User: The target is Glyoxalase from Phaeodactylibacter.

Target sequence: MTDDQKISIRPEVLTKDIESTPAEHFQNATLRPVLKLQNELLQAVFLHMMDKRKVSFRQQSPQDQAAQIKHSLSKDKRLRFQLLGVVIGQFTTAEYTEFLALEQEAVRRIFTMMAQRLKDGLIKTT

Starting minibinder: MSELEEAEEELAEFREYYVYMKELYEAEVAENKGKGEPSEELKKMTALFKPVEDRYYKLMNKLDRALDKAEDQQ

Structure prediction before any mutation:
């Protein structure tokens, strides 16, 4: 798949303020479209890891589910690498260069945004 | 004012201060590169910058959530 083809399959997102920082640009131009594209796969990877860890995630309260997501995304190295790979695998080479220039800031942003999307997608609110 | 407009405004108002503080911090980091142990000045600058960085990224997260909500309502 060419870089142009990778971008073409992404959902459209609202873009903001052209006077943004490099981190804001990366969040809006790359992370938001990619995380939205990968949303269902990220959920599937997370739920499979819960099964592998013998966590009865579906039987947990919404509060415990939120705490489990936060804990697993910070402490489970195998899960973190798999989830990060799902996201980075959708980057173009230019986007990967941009990611490396931001280093830990980009990794921190990815997991913060991912944790929120997992909460929104996996925790019932009604 | 909408949640999205509020998030945009808060980030825009804080961005200039964050950029300024980050430049000061990075200059101090550059002066300490390759010296083994952090200077007392770098330690002080790190402690001053950390809360500023944390607030900036909270505002970025607030904007991300507001944009997501607006997109889902389309």
């Amino acid at each position: 798949m060419t870089d142009d083809q990778k971008i073409s399959i992404r959902p459209e997102v609202l873009t903001k303020d052209i006077e943004s920082t490099p981190a804001e640009h990366f969040q809006n131009a790359t992370l938001r479209p990619v995380l939205k594209l990968q949303n269902e796969l990220l959920q599937a990877v997370f739920l499979h890891m819960m099964d592998k860890r013998k966590v009865s995630f579906r039987q947990q309260s919404p509060q415990d589910q939120a705490a489990q997501i936060k804990h697993s995304l910070s402490k489970d190295k195998r899960l973190r690498f798999q989830l990060l790979g799902v996201v980075i695998g959708q980057f173009t080479t230019a986007e990967y260069t941009e990611f490396l220039a931001l280093e830990q800031e980009a990794v921190r942003r990815i997991f913060t945004m991912m944790a929120q999307r997992l909460k929104d997608g996996l925790i019932k609110t009604t | 004012m909408s949640e999205l407009e509020e998030a945009e405004e808060e980030l825009a108002e804080f961005r200039e201060y964050y950029v300024y503080m980050k430049e000061l911090y990075e200059a101090e980091v550059a002066e300490n590169k390759g010296k083994g142990e952090p200077s007392e000045e770098l330690k002080k600058m790190t402690a001053l910058f950390k809360p500023v960085e944390d607030r900036y990224y909270k505002l970025m997260n607030k904007l991300d959530r507001a944009l997501d909500k607006a997109e889902d309502q389309q």

Model: Every structure and every effect on binding described here is predicted by computation, not measured.

User: What does Q74->S do, at the binder's C-terminus?

Model: The design ranks worse than the start, which remains the working design. Q74 only grazes the target's L14, and the shorter serine makes no lasting contact. Losing that touch may matter, though it is a thin explanation.

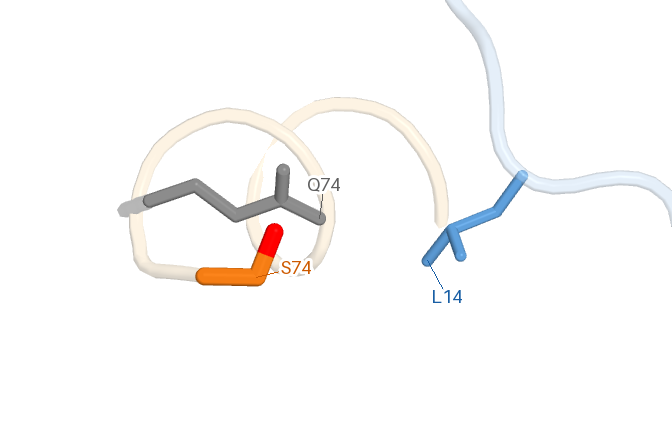
Q74->S beside target L14, with the old side chain in gray, the new one in orange and target residues in blue. Dashes in these pictures mark polar contacts in a single prediction; the text follows the consensus of the predictions, so the two can differ.

User: What about D68->E, in the binder's second helix?

Model: It ranks far worse and is dropped. D68 forms salt bridges with the target's R32 and R117, whereas with glutamate the binder cannot be placed reliably. The charge is unchanged, so the extra methylene probably puts the carboxylate in a poor position for those arginines.

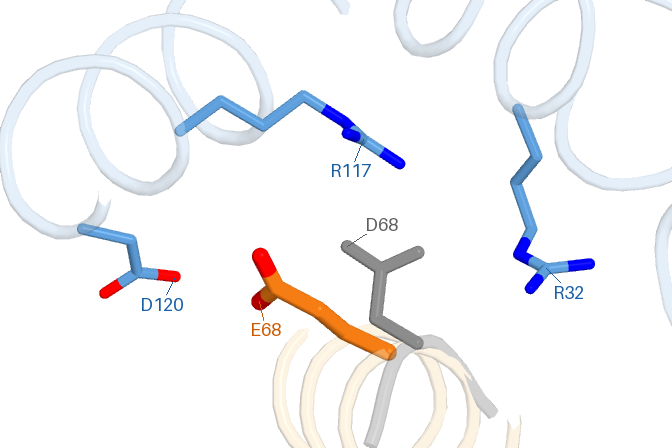
D68->E laid onto the earlier design's pose, with target R32, R117 and D120.

User: And R15->M together with K22->R, in the first helix?

Model: The pair ranks far worse, and neither is kept. R15 lies against the target's S20 and T21 and pairs with its E24, while K22 forms a salt bridge with target E105. The variant has no dependable binding arrangement. Methionine removes a charge and arginine reshapes one, but their effects cannot be separated here.

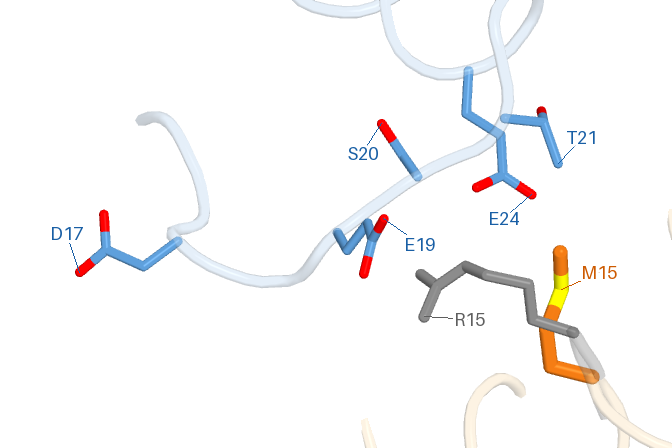
R15->M near target D17, E19, S20, T21 and E24.

User: How does Y57->E fare, in the second helix?

Model: This design ranks better and becomes the working design. Y57 hydrogen bonds to the target's E105 and rests against E105 and R109. Glutamate instead forms salt bridges with target R108 and R109, suggesting that an acid suits this pair of arginines better than a ring does. Further along, binder D64 settles against target R32, and binder D68 adds a salt bridge to target K36.

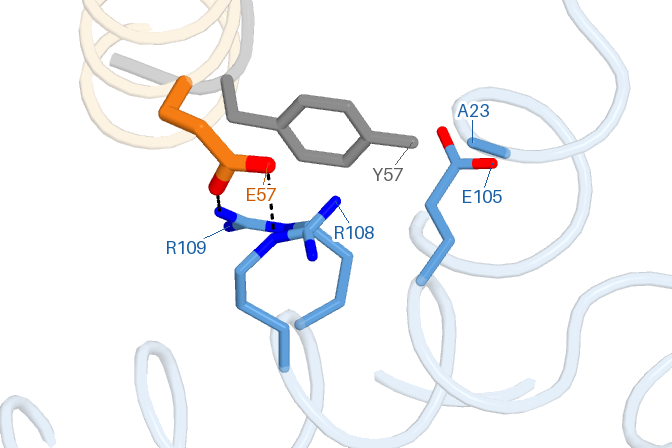
Y57->E with target A23, E105, R108 and R109.

User: What happens with L11->Y and A70->F, one in each helix?

Model: Together they rank better, and both join E57 in the working design. L11 leans on the target's E24, to which tyrosine can now offer a hydrogen bond. A70 scarcely reaches target L14, while phenylalanine makes a fuller hydrophobic contact.

Other contacts rearrange too. Binder Y56 trades its hydrogen bond to target T21 for one to R109, binder R15 leaves target S20 and T21, and binder E26 comes near the similarly charged target E105. Neither substitution can take the credit alone.

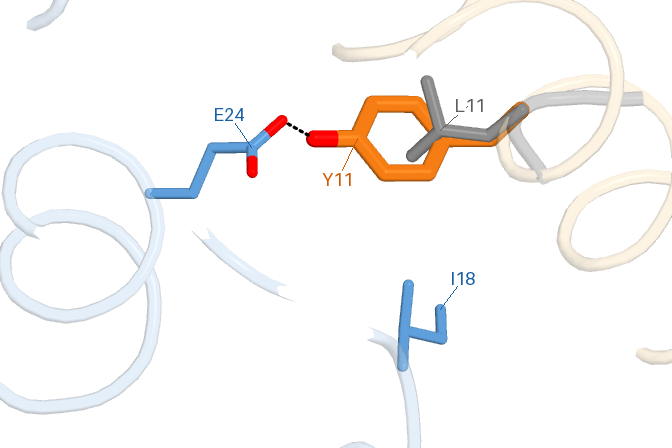
L11->Y with target I18 and E24, the old binder laid onto the new pose.

User: What does R65->I do, in the second helix?

Model: It ranks far worse, so R65 stays. The arginine stretches along the target's Q116 and D120 and forms a salt bridge with D120. With isoleucine, the prediction finds no convincing placement for the binder. A short, branched, uncharged side chain presumably cannot replace that reach and charge.

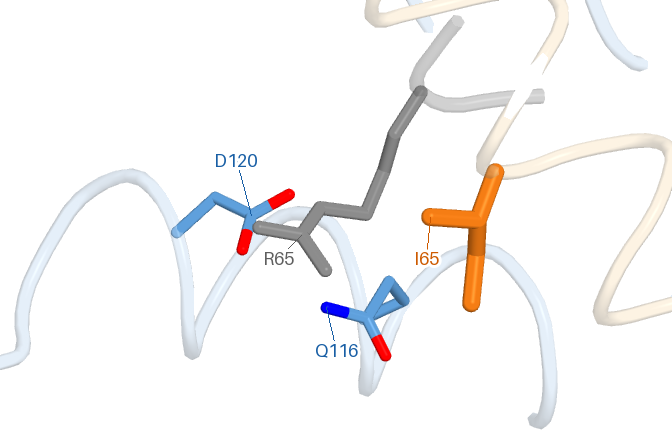
R65->I beside target Q116 and D120.

User: And N61->S with D68->N, along the same helix?

Model: This combination ranks far worse and is set aside. N61 hydrogen bonds to the backbone of target T112 and touches Q116, and D68 now pairs with target R32, K36 and R117. After the substitutions, the binder's position is uncertain. Neutralizing an acid among these basic residues is a plausible cause, but the shorter serine could also contribute.

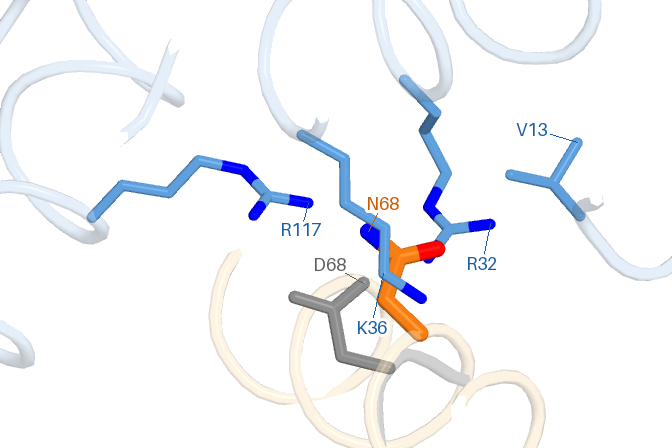
D68->N laid onto the earlier design's pose, with target V13, R32, K36 and R117.

User: How about R65->Y?

Model: Tyrosine ranks far worse, and the working design keeps arginine. As with isoleucine, no reliable complex emerges. Tyrosine is large and can donate a hydrogen bond, but it cannot form R65's salt bridge with target D120. Both replacements point to a need for a long, positively charged side chain.

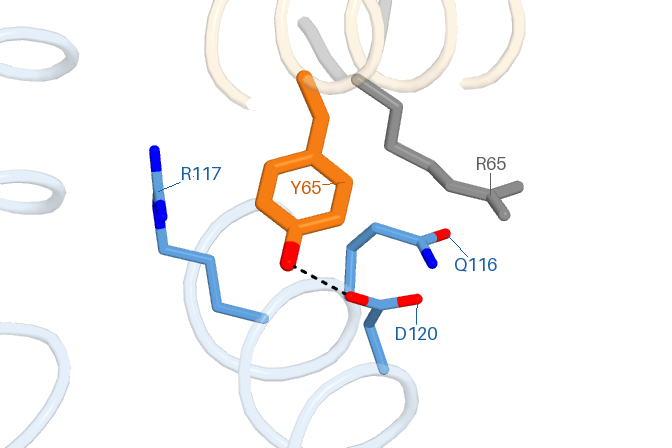
R65->Y with target Q116, R117 and D120.

User: What comes of E53->R, in the second helix?

Model: The design ranks better, and R53 is carried into the working design. E53 forms a salt bridge with the target's R108. Arginine lies against that same residue, even though both are positive. Meanwhile binder E57 takes up the salt bridge with R108, binder N61 rests against target T112, and binder D64 gains a backbone hydrogen bond with target R32.

Arginines can stack their flat ends, and the nearby E57 may offset the repulsion. The gain could come from better seating of the whole helix, since the local charges alone would not predict it.

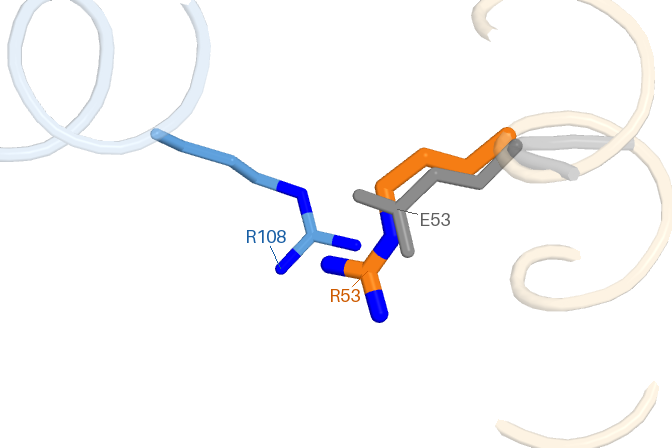
E53->R next to target R108.

User: What does Y56->W do, one turn further along?

Model: It ranks far worse and is not kept. Y56 hydrogen bonds to the target's E24 and R109 and lies against R109. Tryptophan touches E24 but makes neither bond, and binder E57, M60 and N61 lose their close fit against target T112. The tyrosine hydroxyl, which can both donate and accept hydrogen bonds, seems well suited to sitting between an acid and a base.

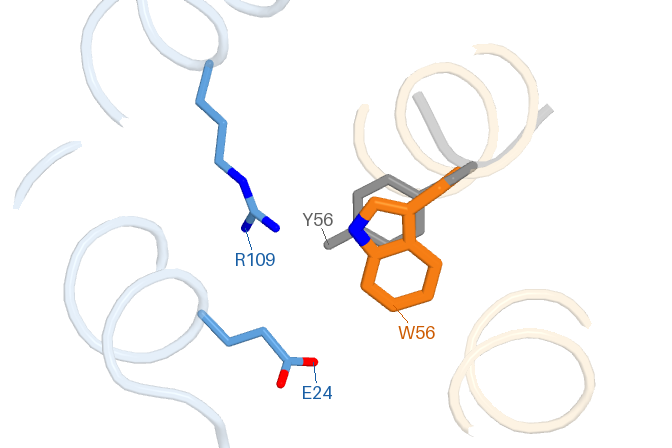
Y56->W with target E24 and R109.

User: And Y56->G?

Model: Glycine also ranks far worse, leaving Y56 in place. With no side chain, it engages neither E24 nor R109 on the target, and the neighboring contacts with target T112 weaken again. Glycine may destabilize the helix as well, but the loss it shares with tryptophan is that of the bridging hydrogen bonds.

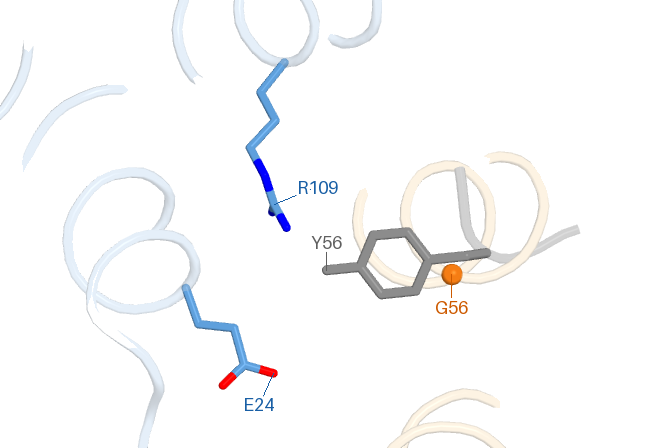
Y56->G with target E24 and R109.

User: What about F70->V, near the end of the second helix?

Model: It ranks about the same, and the working design retains F70. Valine nestles against the target's L14 as phenylalanine does, so a modest hydrophobic side chain appears sufficient. This does not settle which substitution drove the earlier gain from L11->Y and A70->F.

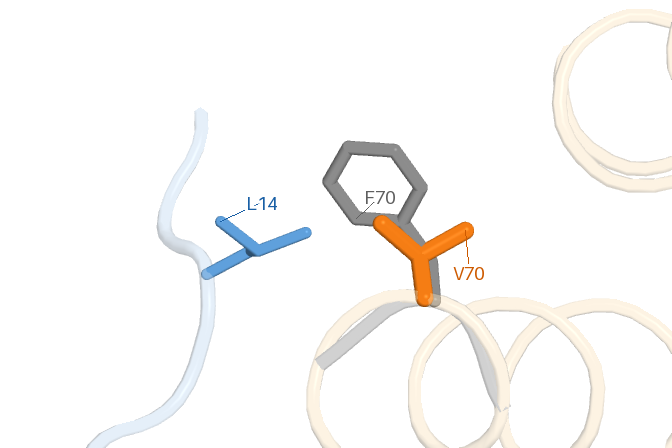
F70->V beside target L14.

User: How does R53->M turn out?

Model: The result ranks far worse, so R53 remains. Methionine does not maintain arginine's contact with target R108, and the binder shifts. Binder N61 loses its hold on target T112, and binder D64 loses its backbone hydrogen bond with target R32. Removing the repulsion between positive charges does not help, which suggests that arginine's polar end contributes to seating the helix.

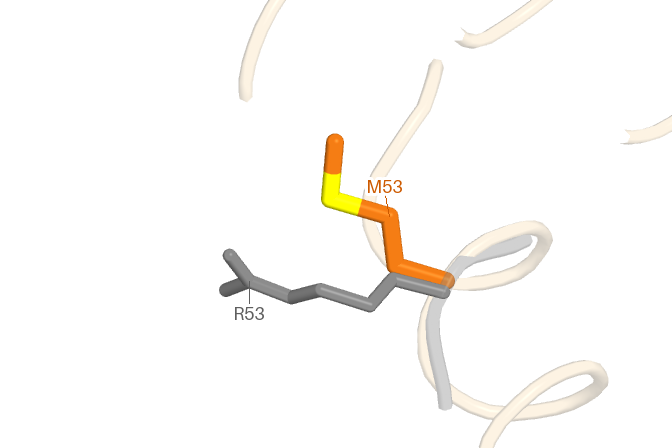
R53->M with the old binder laid onto the new pose, where no target residue is close enough to be drawn.

User: What if R53->A is combined with E71->A?

Model: That design ranks far worse and is discarded, with no trustworthy placement on the target. Alanine removes the side chain that R53 lays against target R108. It also removes E71's carboxylate, which forms salt bridges with target R32 and K36 and hydrogen bonds to the backbone of L14, beside V13. Either loss could be damaging, and the methionine result already shows that position 53 is sensitive by itself.

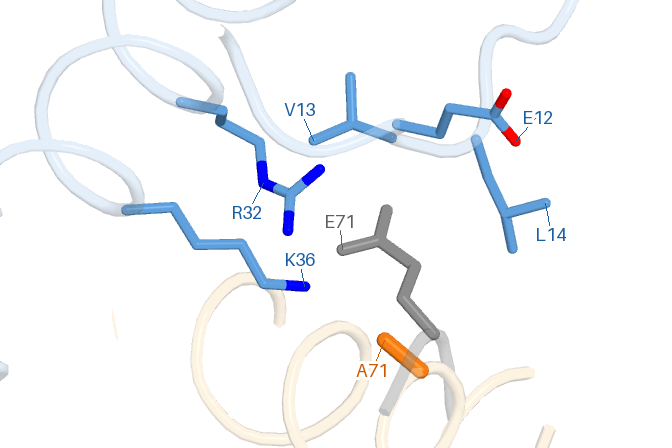
E71->A laid onto the earlier design's pose, with target E12, V13, L14, R32 and K36.

User: What does Y56->K give?

Model: Lysine ranks far worse, and tyrosine stays. It could in principle pair with the target's E24, but it forms no persistent contact, and the links to E24 and R109 disappear. Binder E57 switches from target R108 to R109 and hydrogen bonds to T112, while binder M60 comes away from target Q27 and T112. All the replacements for Y56 suggest that its ring and hydroxyl together organize this region.

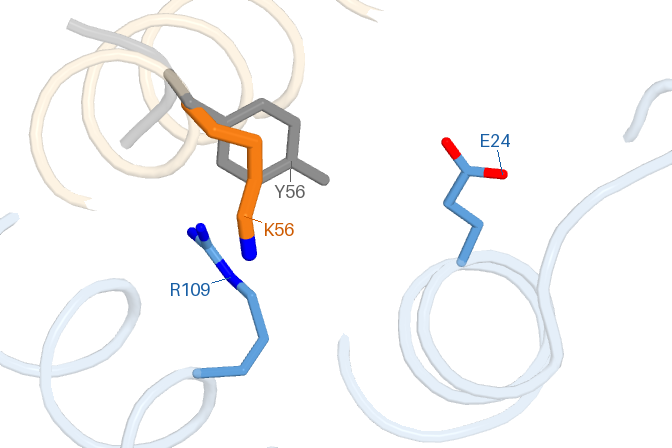
Y56->K with target E24 and R109.

User: And E16->R, in the binder's first helix?

Model: The ranking is essentially unchanged, and E16 is retained. Neither side chain holds a contact with the target, which probably explains why reversing the charge matters so little.

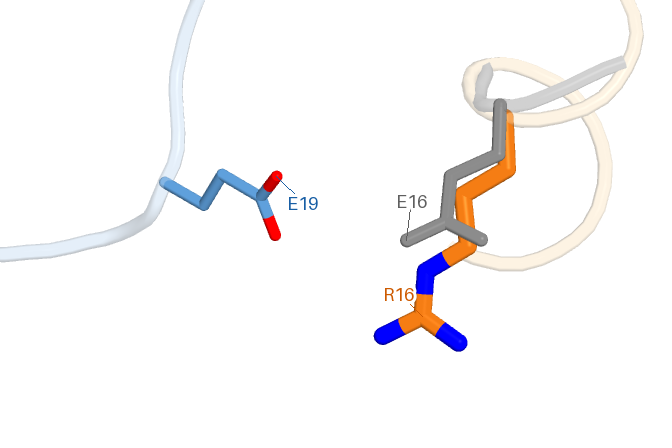
Binder E16->R with target E19.

User: What about Y18->W, in the same helix?

Model: This one ranks far worse and is left behind. Y18 only brushes the target's E105 and R109, and tryptophan only brushes E24. The larger changes are in its neighbors. Binder R15 gives up its salt bridge with target E24 and moves to E19, while binder Y56 loses target R109 and leans on E24. The bulkier ring probably disturbs this network indirectly.

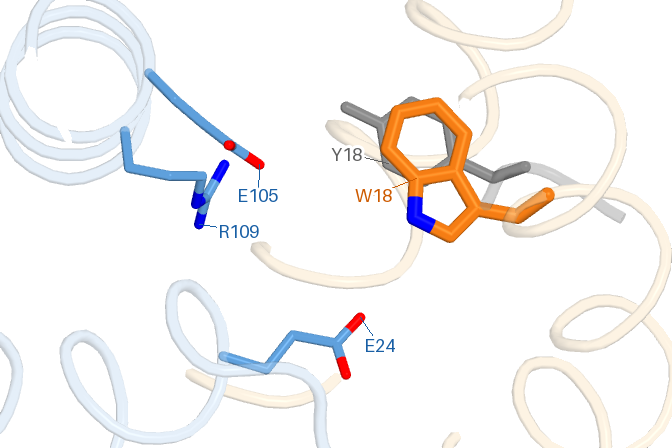
Y18->W with target E24, E105 and R109.

User: How does E16->P fare in the binder?

Model: It ranks about level with the working design, which keeps E16. Like glutamate, proline stays clear of the target. There are small adjustments elsewhere: binder R15 rests against target E24, while binder N61 and D64 ease away from target T112 and M113. Proline usually strains a helix, so this predicted tolerance says little about the binder's stability.

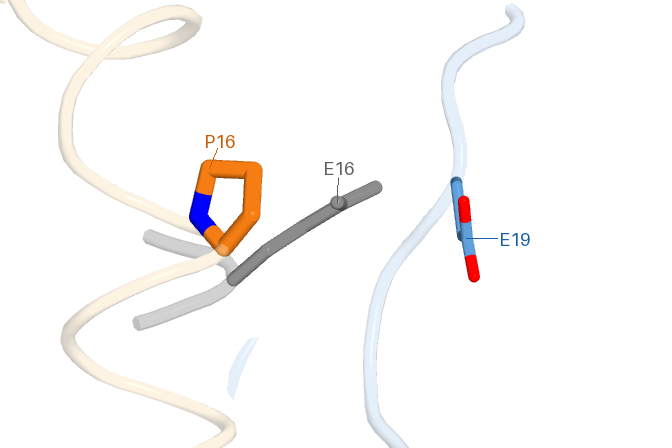
Binder E16->P with target E19.

User: Which design is best overall, and what does this target want from a binder?

Model: The best design carries L11->Y, E53->R, Y57->E and A70->F. It ranks far better than the start, and its interface is predicted with confidence.

Final sequence: MSELEEAEEEYAEFREYYVYMKELYEAEVAENKGKGEPSEELKKMTALFKPVRDRYEKLMNKLDRALDKFEDQQ

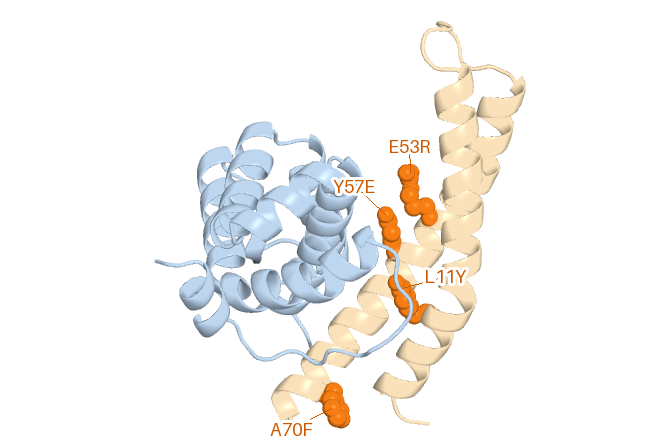
The whole final complex, with the target in pale blue, the binder in pale orange and the side chains that differ from the start as orange spheres.

The predictions favor a second helix that matches the target's basic patches with well-placed acids. Binder D64, D68 and E71 surround the cluster of target R32, K36 and R117, with aspartate preferred to glutamate at 68. Binder E57 pairs with target R108, and arginine is the best residue tried at 53, beside that same R108. Position 65 favors arginine reaching target D120, and position 56 favors tyrosine bridging target E24 and R109. Binder M60 and N61 sit against target T112, while L67 and a hydrophobic residue at 70, phenylalanine or valine, cover target L14.

In the modelled first helix, Y11 and R15 address target E24, K22 pairs with target E105, and E8 pairs with target K16, although none of these is tested alone. Binder position 16 tolerates very different side chains.

The predictions argue against replacing Y56, putting uncharged residues at 53 or 65, lengthening D68, enlarging Y18 to tryptophan or shortening Q74 to serine. They also disfavor the paired substitutions that remove the charge from R15, D68 or E71, so the safer course is to preserve both the charge and the reach of those side chains.